User: The target is the peptidase S74 domain of the capsule K3-specific depolymerase 1 from Klebsiella phage KP32.

Target sequence: SDSRKKSFIKPIDEALLDAWETIPFSQWKLNDSVAEKGSEARWHVGYIAQKVEESLQAFGLNAGDYGLITIGDDGFMLRMEECLVVEAAMIRRKLGLTYK

Starting minibinder: FNLEDYENLSPEQVREFEAYHNRVARRNGLPPVDLDDFDQFAEGFMEIAQIYLRRIDNAKSEKTRQRLINRLDQKLDAMLRIIAAFRPYWRAQQ

In silico complex, binder last:
């Protein structure tokens, strides 16, 4: 994409990746699905927005500064396309691959 | 790393991604990818990544471990290309 539309370009923060490694991987059922389908509601896997926020805060980071969390009509939501970029960088760093 | 550095994908590239993703998903009891449903795509990718990370941890030889690392890296690259191509579409649905 066009770098001319961007400022303060730098490699992904190491502190962000450090914090990201500590976020618990979770599973859940959505409340609306449980109300509609009971035990037939499906499990979902991933990250819970509040846990992402907590993990970043433990490292002195504000999740809002990175565009990782948005406030929608139904509460806090992860911007998962951004989260997956961070996830990929974290995995690559863990495996000794190029991530910057 | 800049997600927007990836070029748009041709329809054929999208179909190739879907076919490859779905082969891995089927082998592991996961649903096929639905690129109209970003949350489902993200969940599926995270599960596949965890499967590969466990296989890498359990690899019995360095050769096998490196092969699995390379495969996961290829999947990460493919996932990032899909995100770059579909990001505007997914954001417009919000």
């Amino acid at each position: 994409s066009d770098s001319r539309k961007k400022s303060f370009i730098k490699p992904i923060d190491e502190a962000l990746l450090d914090a990201w490694e500590t976020i618990p991987f979770s599973q859940w059922k959505l409340n609306d699905s449980v109300a509609e389908k009971g035990s037939e509601a499906r499990w979902h896997v991933g990250y819970i927005a509040q846990k992402v926020e907590e993990s970043l805060q433990a490292f002195g980071l504000n999740a809002g500064d990175y565009g990782l969390i948005t406030i929608g009509d139904d509460g806090f939501m992860l911007r998962m396309e951004e989260c997956l970029v961070v996830e990929a960088a974290m995995i690559r760093r863990k495996l000794g691959l190029t991530y910057k | 790393f800049n997600l927007e550095d990836y070029e748009n994908l041709s329809p054929e590239q999208v179909r190739e991604f879907e076919a490859y993703h779905n082969r891995v998903a089927r082998r592991n009891g996961l649903p096929p990818v639905d690129l109209d449903d970003f949350d489902q795509f993200a969940e599926g990718f995270m599960e596949i990544a965890q499967i590969y990370l466990r296989r890498i941890d359990n690899a019995k030889s360095e050769k096998t471990r490196q092969r699995l690392i390379n495969r996961l890296d290829q999947k990460l690259d493919a996932m990032l290309r899909i995100i770059a191509a579909f990001r505007p579409y997914w954001r417009a649905q919000q």

Model: None of these binders has been made or tested; structures and outcomes alike are predictions.

User: Binder A42 grazes target M80 and L84, Q50 rests on target F25, and I56 on target L95. Would A42→V + Q50→Y + I56→Y be a step backward?

Model: Yes, predicted binding worsens, so the start remains the incumbent. V42 packs more firmly, both tyrosines keep the old partners, and Y50 adds a hydrogen bond to target E87. These contacts don't explain the loss, though the added bulk may fit poorly.

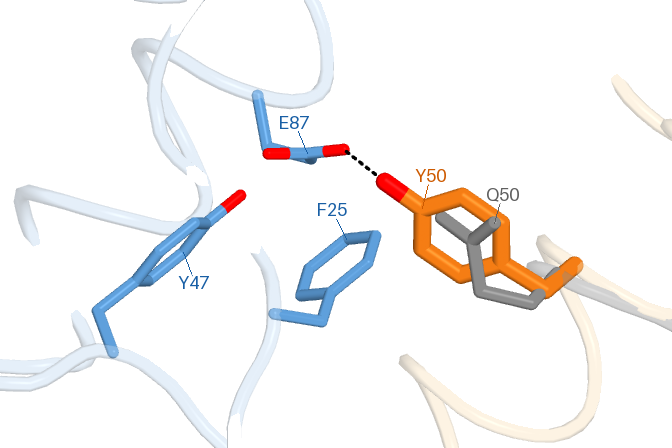
Q50→Y beside target F25, Y47 and E87, with the old side chain gray, the new one orange and target residues blue. In every panel, a dashed line is a polar contact in that particular model; some don't hold up in repeat predictions, and the text doesn't count them.

User: Binder D5 hydrogen-bonds to the target S1 backbone, Q50 meets target F25, and L72 brushes target I91 and L95. How does D5→N + Q50→V + L72→S change affinity?

Model: The predictions leave it about unchanged. N5 loses the bond, V50 still meets target F25, and S72 skims target L95. The lost bond probably contributes little.

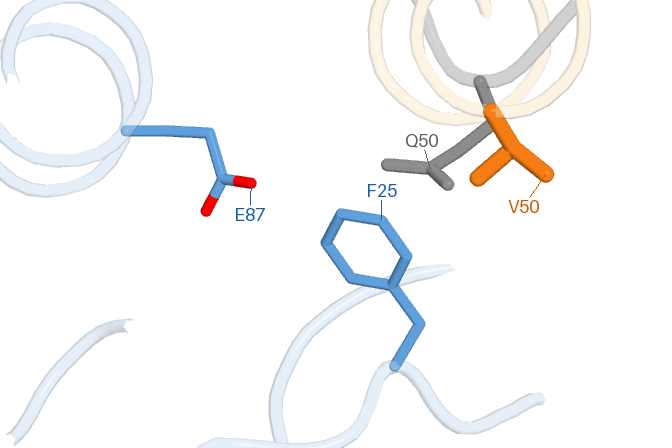
Q50→V beside target F25 and E87.

User: Binder D73 forms a salt bridge with target R92 and touches target L97, while L80 lies against target V85 and A88. Is binding preserved, improved, or reduced following D73→M + L80→Y?

Model: Reduced, in the model. M73 touches both partners but cannot form the bridge, and Y80 keeps only target V85. Either the missing charge pair or a ring too large for the surface at target A88 could be responsible.

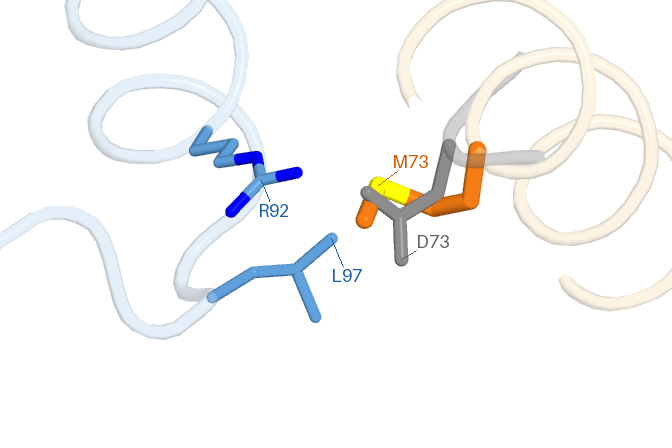
D73→M beside target R92 and L97.

User: Binder F1 touches target V85, and I56 target L95. So if I introduce F1→V + I56→W, does binding go down?

Model: Yes, it is predicted to drop. V1 makes only glancing contacts. W56 reaches target K94 as well as L95, but the same helix loses packing against target V45 and F25. A large ring at 56 may unseat it, though neither substitution is isolated.

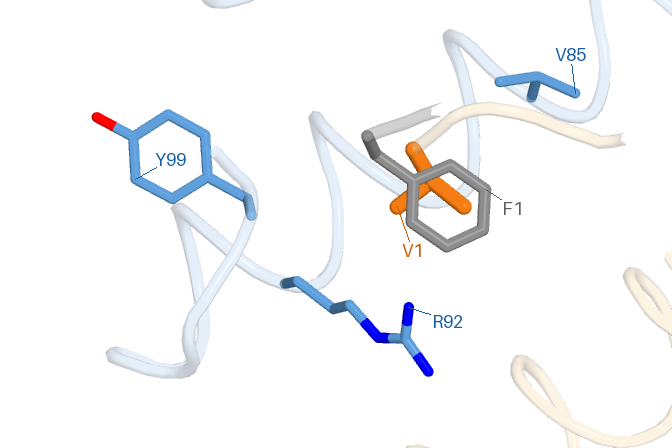
F1→V beside target V85, R92 and Y99.

User: Binder E4 bonds with target S1 and K6. E43 hydrogen-bonds to target H44 and touches target V45, and M46 nestles among target F25, G46, Y47 and M80. Would E4→F + E43→Q + M46→A be a step backward?

Model: Yes, modelled binding worsens. The pose shifts, F4 has no stable partner, Q43 keeps only target V45, and A46 only target F25. Alanine plausibly leaves a hydrophobic hollow unfilled, but the lost polar bonds may also matter.

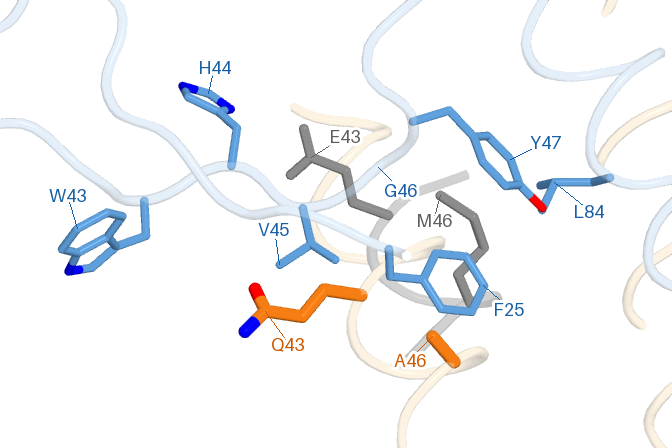
M46→A and E43→Q beside target F25, H44, V45, G46 and Y47.

User: Binder D34 sits in a loop without lasting target contact. How does D34→N change affinity?

Model: Computed affinity stays about level. N34 is equally unengaged, so this charge seems dispensable.

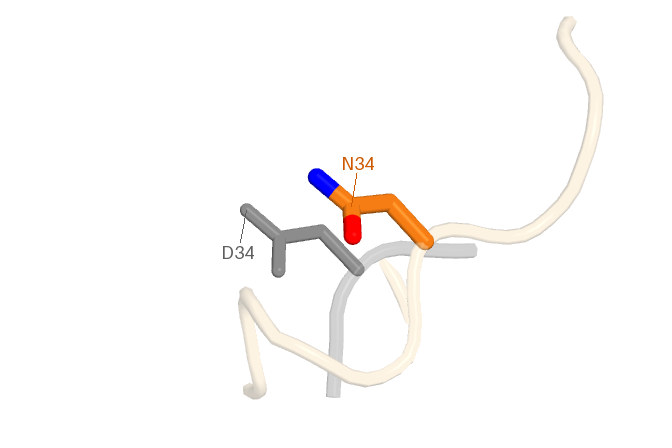
D34→N, with no target residue near enough to draw.

User: Binder E4 has a backbone hydrogen bond with target S1 and a salt bridge with target K6. Is binding preserved, improved, or reduced following E4→D?

Model: Preserved, by prediction. D4 keeps both and adds a hydrogen bond to target S1. The shorter acid apparently does the same job.

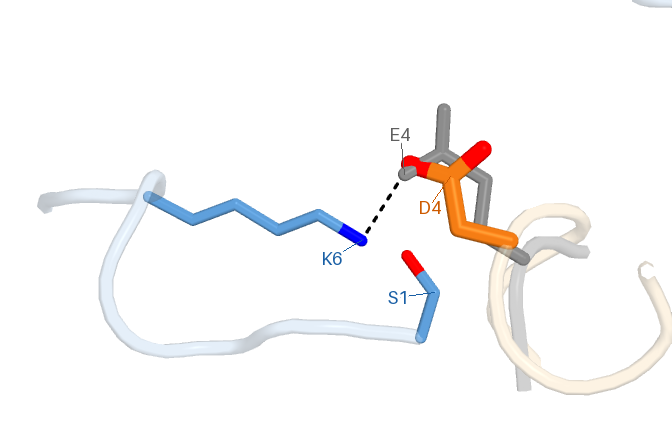
E4→D beside target S1 and K6.

User: Binder I69, on helix 4, leans against target L95 and L97. So if I introduce I69→F, does binding go down?

Model: Yes, predicted binding drops. F69 keeps target L95 but loses target L97, suggesting that a branched side chain fits these leucines better than a flat ring.

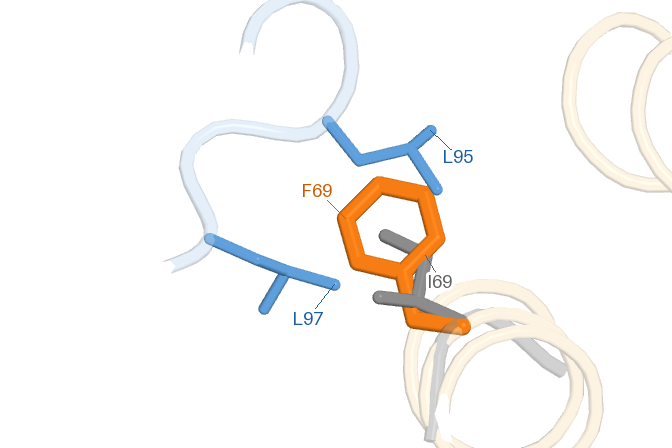
I69→F beside target L95 and L97.

User: Binder A85, also on helix 4, has no stable target contact. Would A85→G be a step backward?

Model: No, a predicted step forward, and this candidate becomes the incumbent. G85 has no partner either, although binder W90 now meets target E81. Glycine usually destabilizes helices but might let this one adjust; the contacts offer no firm explanation. Binder F1 and L3 leave target V85, as they do in several worse and unchanged candidates, so that loss says little.

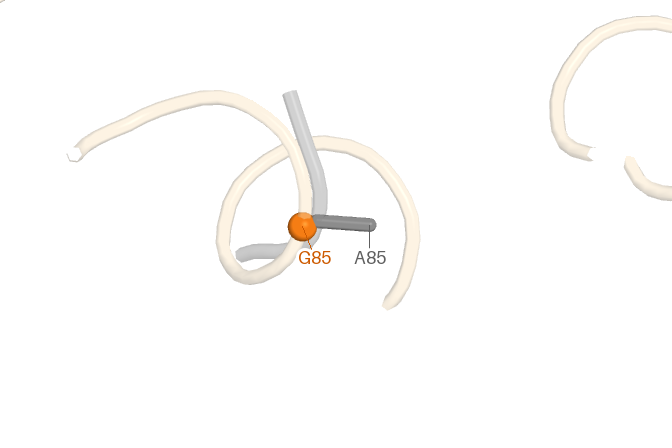
A85→G, with no target residue near enough to draw.

User: Binder F38 covers target M80, E81 and L84, and M79 also meets target L84. How does F38→L + M79→L change affinity?

Model: It is expected to match the incumbent's. L38 gives up target L84, while L79 retains it. Leucines probably keep this patch adequately covered.

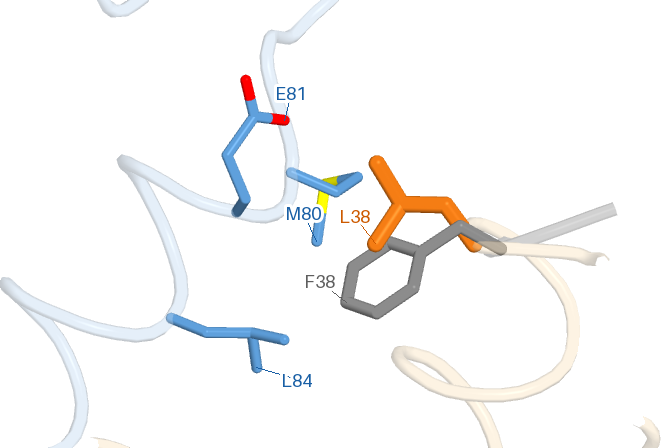
F38→L beside target M80, E81 and L84.

User: Binder E43 engages target H44 and V45, and M79 rests on target L84. Is binding preserved, improved, or reduced following E43→N + M79→E?

Model: Greatly reduced, in the predictions. N43 keeps both partners, with its hydrogen bond moving to the target V45 backbone. E79 disengages, and binder F38 and A42 also lose target L84. A charge beside that hydrophobic patch is the likelier cause, although the pair isn't separated.

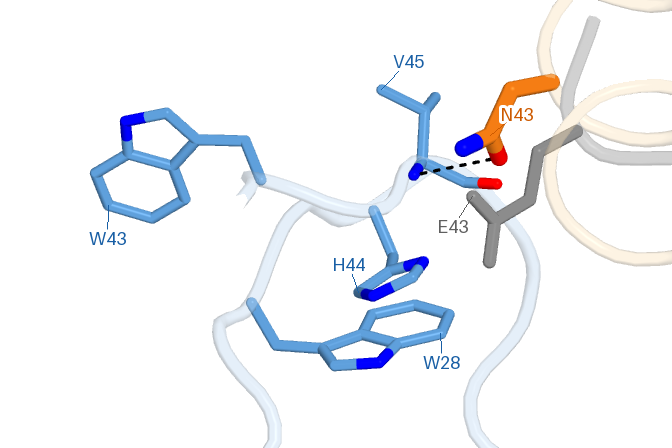
E43→N beside target W28, W43, H44 and V45.

User: Binder W90 touches target E81, while R91 pairs with target E82 but sits near the like-charged target R79. So if I introduce W90→N + R91→Q, does binding go down?

Model: No, it holds steady in the model. N90 loses contact and Q91 only grazes target S1. Relief from repulsion may offset the lost salt bridge.

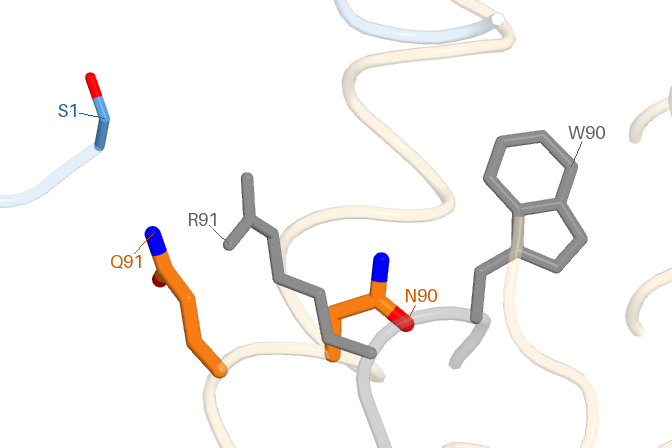
W90→N and R91→Q beside target S1, with the old binder laid onto the new pose.

User: In the incumbent, M46 meets target F25, Y47 and L84, and I83 meets target E81 and L84. Would M46→L + I83→V be a step backward?

Model: No, a small predicted step forward, and both join A85→G in the incumbent. Each keeps its partners, and L46 also reaches target E87. Leucine may fill the hollow more snugly, but the credit cannot be divided.

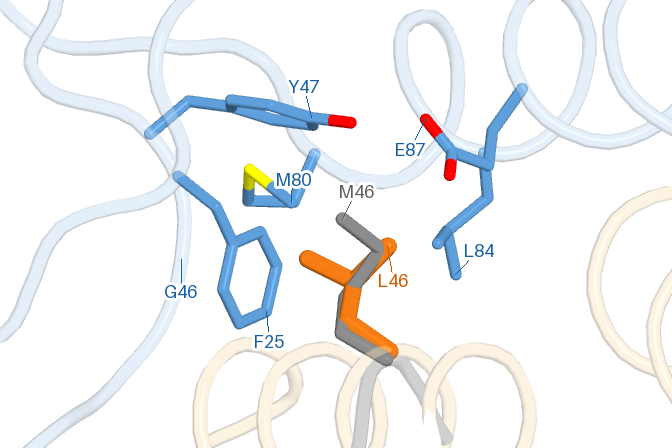
M46→L among target F25, Y47, L84 and E87.

User: Binder H21 and F86 lack lasting target contacts, and W90 rests on target E81. How does H21→L + F86→Y + W90→Q change affinity?

Model: It raises predicted affinity slightly, making this the incumbent. L21 stays unengaged, Y86 settles against target E81 as Q90 recedes, and binder D77 gains a salt bridge with target R92. Either new contact could help, and no single substitution can be credited.

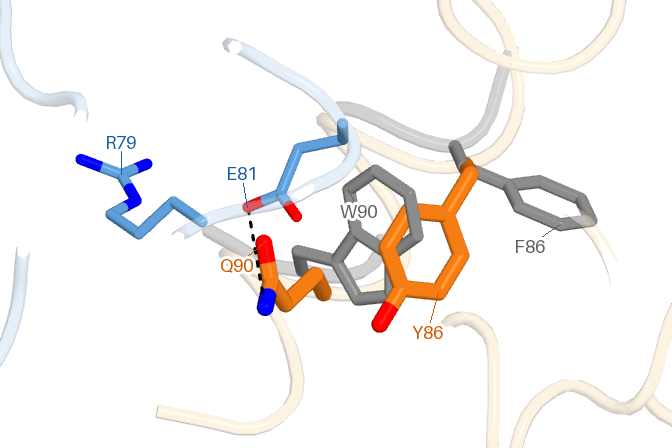
W90→Q and F86→Y beside target R79 and E81.

User: Binder E47 lies against target V45, and A49 brushes target I91. Is binding preserved, improved, or reduced following E47→V + A49→S?

Model: Preserved, as computed, so the incumbent stays. V47 keeps target V45, and S49 skims target E87 and I91. Position 47 seems to offer packing surface more than useful charge.

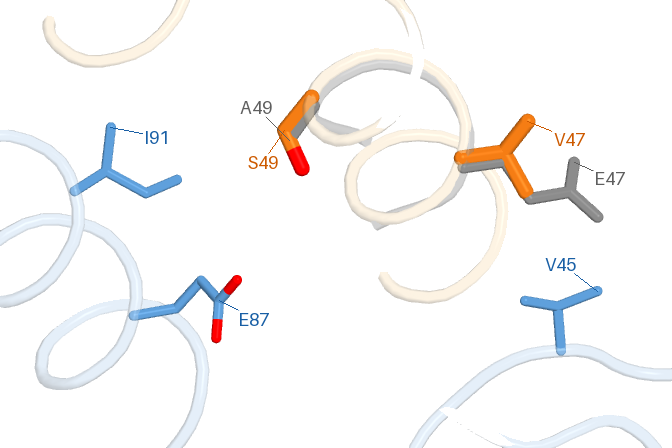
E47→V and A49→S beside target V45, E87 and I91.

User: Which design is best overall?

Model: The one carrying H21→L + M46→L + I83→V + A85→G + F86→Y + W90→Q. It is predicted to bind far better than the start, with a confidently modelled interface.

Its sequence: FNLEDYENLSPEQVREFEAYLNRVARRNGLPPVDLDDFDQFAEGFLEIAQIYLRRIDNAKSEKTRQRLINRLDQKLDAMLRIVAGYRPYQRAQQ

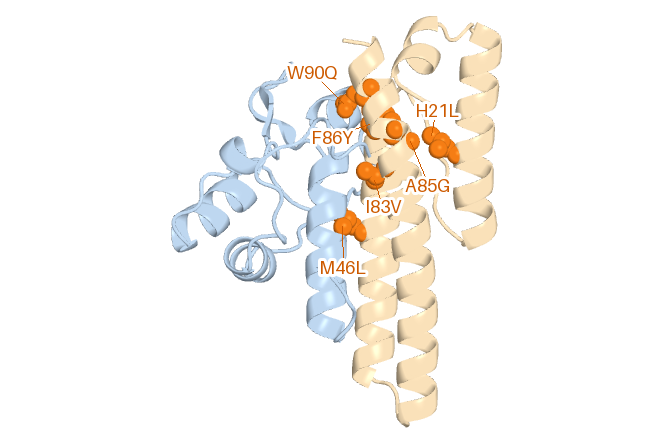
The whole final complex, with the target pale blue, the binder pale orange and side chains that differ from the start as orange spheres.

User: What does this target want from a binder?

Model: The predictions favor a largely hydrophobic face on binder helices 3 and 4. A medium-sized nonpolar residue at 46 suits target F25 and Y47. Nonpolar side chains at 38, 41, 42, 79 and 83 surround target L84, and aliphatic ones at 53, 56, 69, 76 and 80 follow the target from V85 to L97.

Polar partners line the edges: binder E43 with target H44, D73 and D77 with target R92, Y86 with target E81, and R87 with target E82. Binder positions 34, 47, 90 and 91 appear tolerant, and changes outside the contact surface can matter, as A85→G suggests.

The predictions disfavor phenylalanine at 69. On weaker evidence, from combined substitutions, they also discourage large rings at 56 or 80, alanine at 46, removing the acid at 73 and especially placing one at 79.